Interviewer: The target is an Hpt domain-containing protein from Flavobacterium sp.: MAINYNLAKVFALADGDTDFVLKIARIFVEDVPKDLKELEKAIKQKKYEEAFLFAHKIKPSLELFGMLITHDDIILIESWAQLKGKRKEIAATFDSIKIQIGKAIKEIKKDYSIQ

The starting nanobody, numbered sequentially, is: QVQLQESGGGLVQAGGSLRLSCAASGNISLIYYMGWYRQAPGKERELVASITILLSIDYADSVKGRFTISRDNAKNTVYLQMNSLKPEDTAVYYCAALEYGSDNYRRGRNINPDYWGQGTQVTVSS

Structure prediction before any mutation:
């Protein structure tokens, strides 16, 4: 039983196609960490437009996978980027996102036997 | 090797609605991204709406609140519901797709679609 994600929306999207659900899960596991790494880099370098871009890209994936707290946190990253904030204002929020996504990916990989 | 077939274009009065469809066929592995682009006479092709398999959706500012993109993964089909149409929406609308794992997909996420449809004309009369 997954604690850090929920695939109900993915199953609804897949219209009962369990092979398609697996493909979506594999893409999440591969893509979201790459986008998160680019987001981290953009935050550290104060590249606000890039930070917004990657946060905006990650955001719907978090909702799709039922990661609603992480989704709310990513919205804070978007706002920080638009307001051109200071790195120290967002560091704890980003660290929380990173931890939450990491836990979800670990569970997804186990639950779906993904490398 | 993927073919995209648009349908649903036509002539409509301002304030009216149209629903565009784009079905992908052929040797389909996994379509990561599908999008609608449009090109009006004398203008560059522009993104109208797009959706990824992870449901990352993007709209041009000019269509937000009027157009809705959706995706039927079982049919490899994307839809564009166009409401409150204006004469400036008049254009040829193109479907585009990006295959997961393609060279364009790997090229760092600047969206360069792998496949394009032939286009469907949308004409909005005043």
């Amino acid at each position: 039983m997954a604690i850090n994600y929920n695939l109900a929306k993915v199953f609804a999207l897949a219209d009962g196609d369990t092979d398609f659900v697996l493909k979506i899960a594999r893409i999440f596991v591969e893509d979201v960490p790459k986008d998160l790494k680019e987001l981290e880099k953009a935050i550290k370098q104060k590249k606000y437009e890039e930070a917004f871009l990657f946060a905006h890209k990650i955001k719907p994936s978090l909702e799709l996978f039922g990661m609603l707290i992480t989704h709310d946190d990513i919205i804070l990253i978007e706002s920080w980027a638009q307001l051109k904030g200071k790195r120290k204002e967002i560091a704890a929020t980003f660290d929380s996102i990173k931890i939450q996504i990491g836990k979800a990916i670990k569970e997804i990989k186990k639950d779906y036997s993904i490398q | 090797q993927v073919q995209l077939q648009e349908s649903g274009g036509g002539l409509v009065q301002a304030g009216g609605s149209l629903r565009l469809s784009c079905a992908a066929s052929g040797n389909i592995s996994l379509i990561y991204y599908m999008g609608w682009y449009r090109q009006a006479p004398g203008k560059e092709r522009e993104l109208v709406a797009s959706i990824t398999i992870l449901l990352s959706i993007d709209y041009a500012d000019s269509v937000k609140g009027r157009f809705t993109i959706s995706r039927d993964n079982a049919k490899n089909t994307v839809y564009l519901q166009m409401n409150s149409l204006k004469p400036e929406d008049t254009a040829v609308y193109y479907c585009a797709a990006l295959e997961y794992g393609s060279d364009n997909y790997r090229r760092g996420r600047n969206i360069n679609p792998d496949y394009w449809g032939q286009g469907t004309q949308v004409t909005v009369s005043s």

All structures and binding effects here are computed estimates, untested by experiment.

Should the candidate with Tyr32→Ile + Ile53→Val bind worse than the starting nanobody?

Designer: Yes, it is predicted to bind worse. Tyr32 in CDR1 hydrogen-bonds to target Asp31, and Ile53 in CDR2 rests against target Phe20, Ile24 and Ile27. Isoleucine cannot make that bond and valine has less reach, so either edit could be responsible. The candidate has no reliable placement.

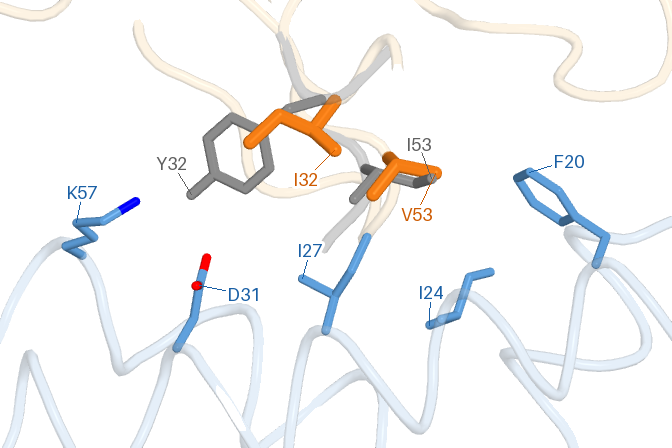
Tyr32→Ile + Ile53→Val overlaid on the earlier pose near target Phe20, Ile24, Ile27 and Asp31, with old side chains gray, new ones orange and target residues blue. Each close-up shows one of several predicted models, with close polar atoms joined by dashes; a bond that most other predictions lack is treated as absent in the text.

Interviewer: Does Ile53→Asp improve recognition of the target?

Designer: No, predicted recognition worsens sharply, with no dependable pose. Putting a charge against that same greasy patch probably costs hydration without offering a partner in return.

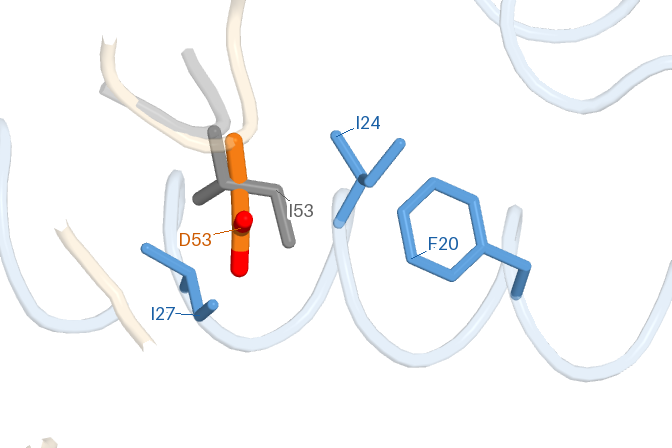
Ile53→Asp overlaid on the earlier pose beside target Phe20, Ile24 and Ile27.

Interviewer: Evaluate Tyr100→Met: better, worse or equivalent?

Designer: Much worse, as modelled. Tyr100 in CDR3 lies against target Ile27 and hydrogen-bonds to target Glu30. Methionine lacks both ring and hydroxyl, which may be why its placement is uncertain.

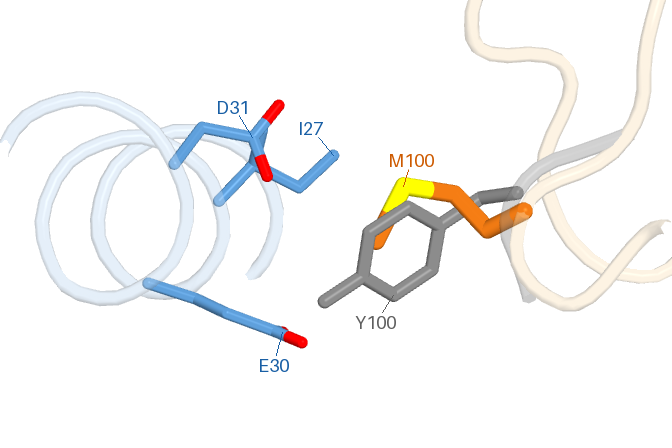
Tyr100→Met overlaid on the earlier pose near target Ile27, Glu30 and Asp31.

Interviewer: Does Leu54→Phe hurt binding?

Designer: No, it is predicted to be essentially neutral. The ring keeps this CDR2 position's contact with target Ile27 and adds target Ser61 and Leu64, but binder Ile53 loses touch with target Ile27. The changes may cancel, and leucine stays.

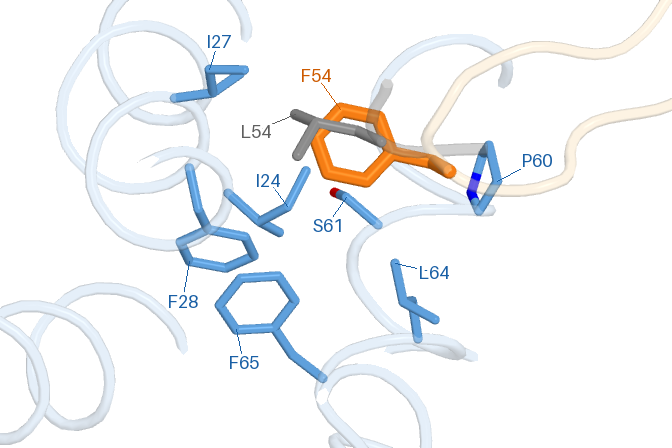
Leu54→Phe among target Ile27, Ser61 and Leu64.

Interviewer: Is the Leu30→Ala candidate stronger or weaker?

Designer: Weaker, by prediction, and its pose is unresolved. Leu30 in CDR1 leans on target Ile27, and alanine is probably too short to cover that hydrophobic surface.

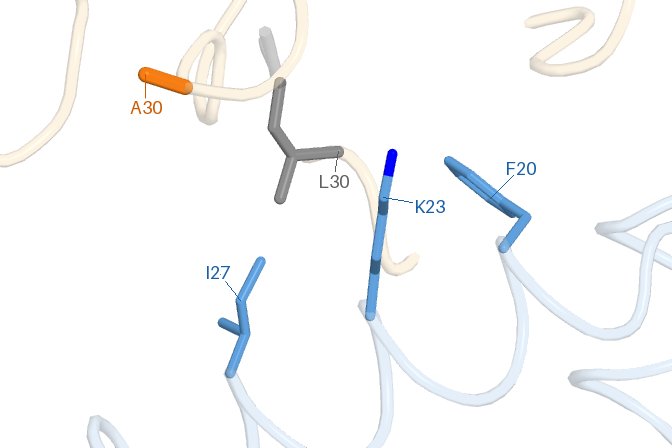
Leu30→Ala overlaid on the earlier pose near target Phe20, Lys23 and Ile27.

Interviewer: Would Leu55→Val + Tyr100→Thr damage the interface?

Designer: Yes, binding is expected to suffer badly, and no trustworthy pose emerges. Both side chains shrink: Leu55 in CDR2 touches target Leu13 and Leu64, while Tyr100 spans target Ile27 and Glu30. Losing tyrosine may suffice, given the methionine result, but the effects cannot be separated.

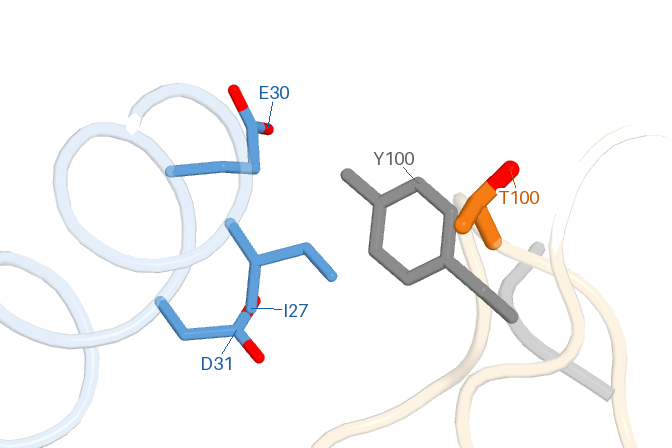
Tyr100→Thr near target Ile27, Glu30 and Asp31.

Interviewer: Should Ile53→Met bind worse than the best design so far?

Designer: Yes, worse in the prediction, with no clear placement. Methionine is hydrophobic too, so the patch at target Phe20, Ile24 and Ile27 seems to favor isoleucine's particular branched shape.

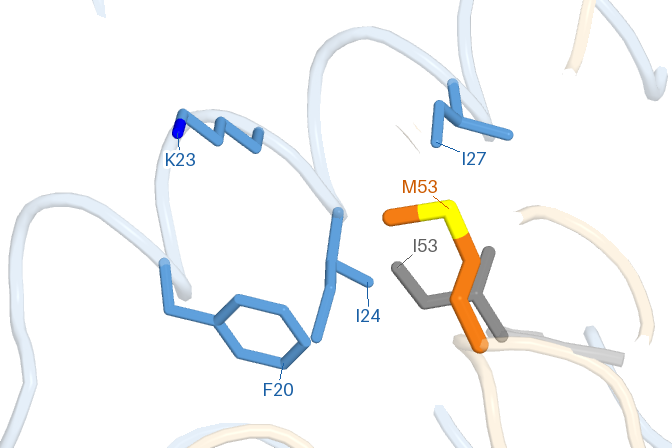
Ile53→Met overlaid on the earlier pose near target Phe20, Ile24 and Ile27.

Interviewer: Does Ser56→Ala + Ile111→Leu improve recognition?

Designer: Yes, predicted recognition improves, and both edits carry forward. Ser56 in CDR2 sits against target Pro60, whereas alanine only grazes target Lys57 and Pro60. Position 111 in CDR3 makes no consistent contact either way. Binder Leu55 loses target Leu13, and binder Tyr100 loses its bond to target Glu30. These contacts don't explain the gain, and neither edit can take sole credit.

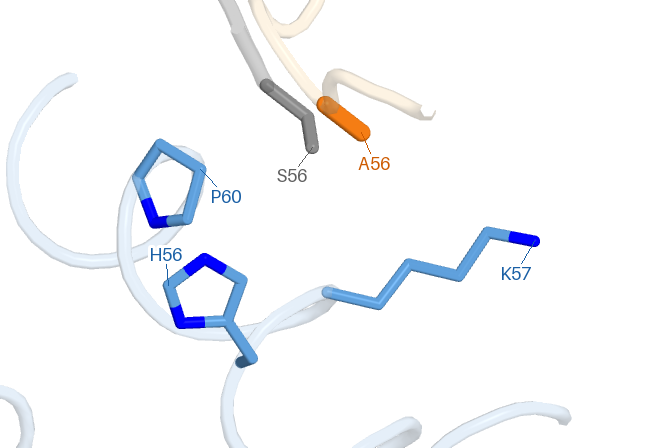
Ser56→Ala beside target His56, Lys57 and Pro60.

Interviewer: How does Tyr32→Gln rate: better, worse or equivalent?

Designer: Far worse, by estimate, with an uncertain pose. Tyr32 now rests on target Ile27 and Asp31 while hydrogen-bonding to the latter. Glutamine can hydrogen-bond, but presumably cannot replace the ring's packing and reach.

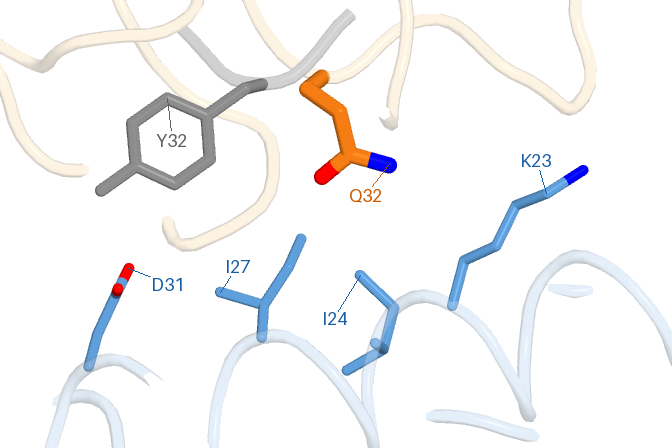
Tyr32→Gln near target Ile27 and Asp31.

Interviewer: Does Leu55→Tyr + Tyr100→Glu hurt binding?

Designer: Yes, predicted binding suffers greatly, and the candidate has no settled placement. Leu55 only brushes target Pro60 and Leu64, yet tyrosine may crowd them. Glutamate puts a charge where Tyr100 covers target Ile27. Either could do harm.

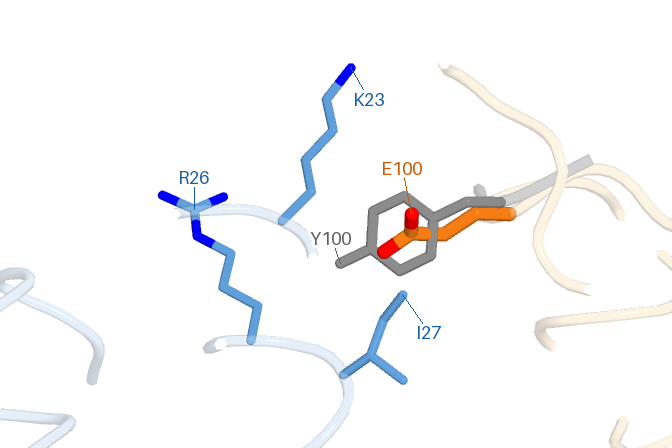
Tyr100→Glu overlaid on the earlier pose near target Lys23, Arg26 and Ile27.

Interviewer: Is Ser29→Ala + Tyr32→Glu stronger or weaker than the best design so far?

Designer: Weaker, as modelled, and in a different pose. Ser29 in CDR1 hydrogen-bonds to target Lys23, while alanine merely skims target Phe20. Glu32 keeps none of tyrosine's contacts, perhaps because target Asp31 repels it. The blame cannot be divided.

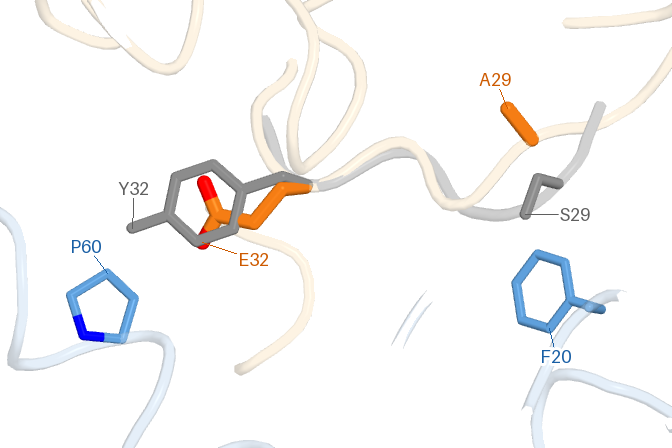
Ser29→Ala + Tyr32→Glu near target Phe20 and Pro60, with the old binder overlaid on the new pose.

Interviewer: Would Tyr100→Phe damage the interface?

Designer: Yes, binding likely suffers severely, and the modelled pose is unreliable. Phenylalanine keeps the ring that meets target Ile27, so the hydroxyl appears to matter. The contacts don't show why, since the bond to target Glu30 is already absent.

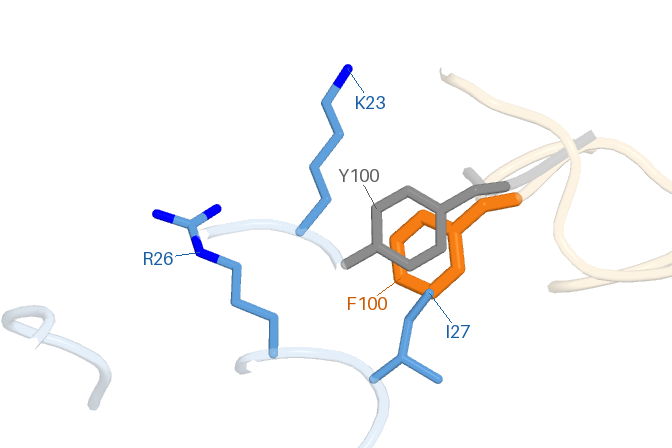
Tyr100→Phe overlaid on the earlier pose near target Lys23, Arg26 and Ile27.

Interviewer: Should Asn104→Ser bind worse?

Designer: No, it is predicted to bind better, and it carries forward. Neither residue at this CDR3 position holds onto the target. However, binder Leu30 gains target Ile24, and binder Leu54 gains target Phe28 and a backbone hydrogen bond to target Ser61. The edit may indirectly help the loops settle.

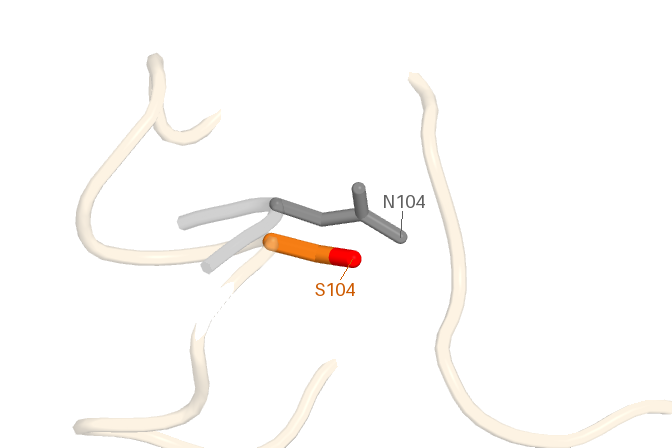
Asn104→Ser, with no target residue close enough to draw.

Interviewer: Does Tyr105→Glu improve recognition?

Designer: No, computed recognition is far worse. Tyr105 in CDR3 hydrogen-bonds to target Glu30, which would plausibly repel glutamate, and the replacement finds no lasting partner. The pose shifts, gaining contacts with target Phe20 and Lys57 but breaking CDR1's hydrogen bonds to target Lys23 and Asp31.

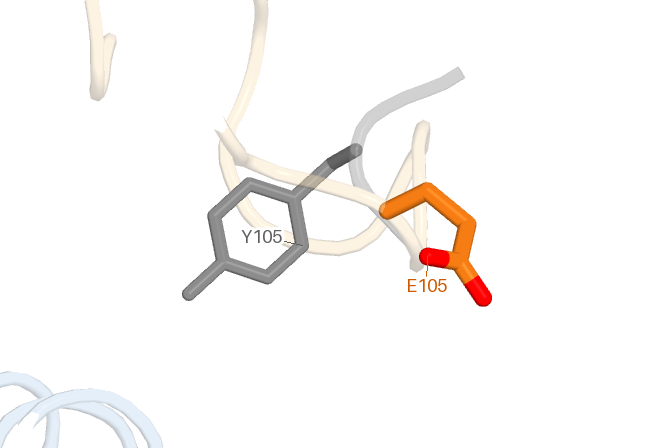
Tyr105→Glu, with the old binder overlaid on the new pose and no target residue close enough to draw.

Interviewer: Evaluate Arg109→Asn: better, worse or equivalent?

Designer: Much worse, by prediction. Arg109 in CDR3 sits near the like charge of target Lys34, so removing it might seem helpful. But asparagine makes no stable contact, the pose moves, and binder Asp58 loses its salt bridge to target Lys57. Arginine may help orient the binder.

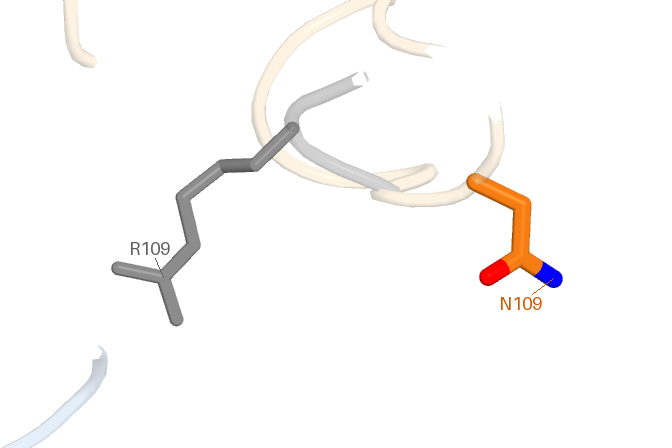
Arg109→Asn, with the old binder overlaid on the new pose and no target residue close enough to draw.

Interviewer: Does Leu55→Met hurt binding?

Designer: Yes, expected binding drops steeply. Leucine rests on target Pro60, while methionine reaches target Leu13 in a shifted pose. Contacts form elsewhere with target Phe20 and Leu64, but binder Ser29 loses target Lys23, and binder Leu30 loses target Phe20 and Ile24. The longer side chain may pull CDR1 out of place.

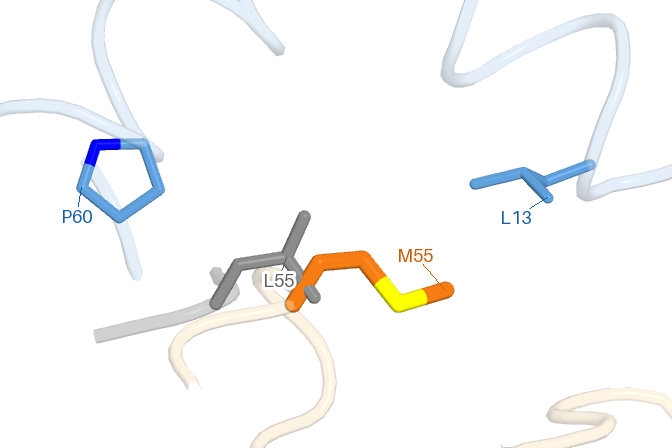
Leu55→Met near target Leu13 and Pro60.

Interviewer: Is the Leu55→Gly candidate stronger or weaker?

Designer: Much stronger, as predicted, so it becomes the best design so far. Glycine only grazes target Pro60, and binder Leu54 loses its backbone bond to target Ser61, so contacts don't explain the gain. Less bulk or greater backbone freedom may suit this loop, consistent with the poorer candidates carrying valine, tyrosine or methionine here.

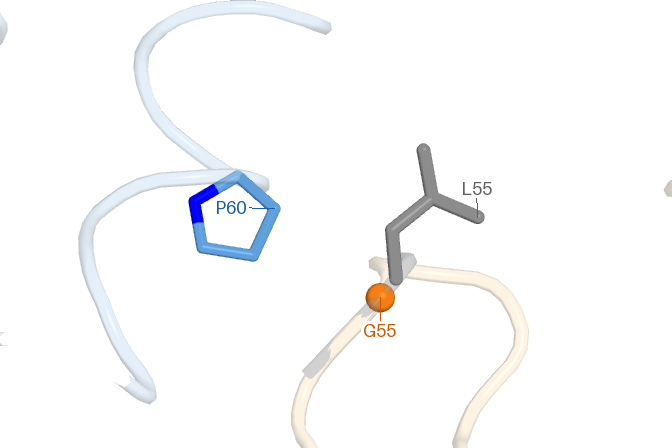
Leu55→Gly beside target Pro60.

Interviewer: Would Tyr32→Arg damage the interface?

Designer: Yes, predicted binding suffers heavily, with no convincing pose. Arginine could in principle pair with target Asp31, but tyrosine bonds to it while also covering target Ile27. That combination seems hard to replace.

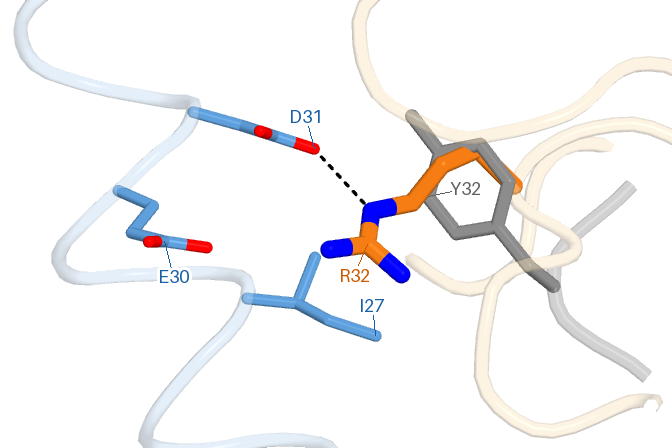
Tyr32→Arg near target Ile27, Glu30 and Asp31.

Interviewer: Which design is best overall?

Designer: The one carrying Leu55→Gly + Ser56→Ala + Asn104→Ser + Ile111→Leu, predicted to bind far better than the start, with a confidently modelled interface: QVQLQESGGGLVQAGGSLRLSCAASGNISLIYYMGWYRQAPGKERELVASITILGAIDYADSVKGRFTISRDNAKNTVYLQMNSLKPEDTAVYYCAALEYGSDSYRRGRNLNPDYWGQGTQVTVSS

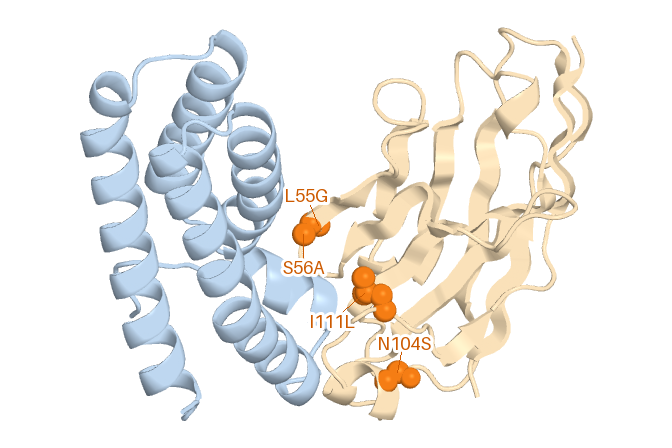
The final complex, with the target pale blue, the binder pale orange and side chains that differ from the start as orange spheres.

Interviewer: What does this target want from a binder?

Designer: The predictions favor hydrophobic coverage of its helical face around Ile27, which binder Leu30, Tyr32, Ile53, Leu54 and Tyr100 all touch. They favor leucine at 30, isoleucine at 53, leucine or phenylalanine at 54, and tyrosine at 32 and 100.

Polar contacts border that core. Binder Ser29 hydrogen-bonds to target Lys23, and binder Tyr32 to target Asp31. Binder Asp58 forms a salt bridge with target Lys57, and binder Arg109 with target Asp31.

The predictions also favor glycine at binder position 55, serine at 104, Ala56 with Leu111 as a pair, and retaining Tyr105 and Arg109. They argue against charge on the hydrophobic patch, acids facing target Glu30 or Asp31, and bulk at 55. Even conservative swaps of binder Ile53 or Tyr100 are costly in these models.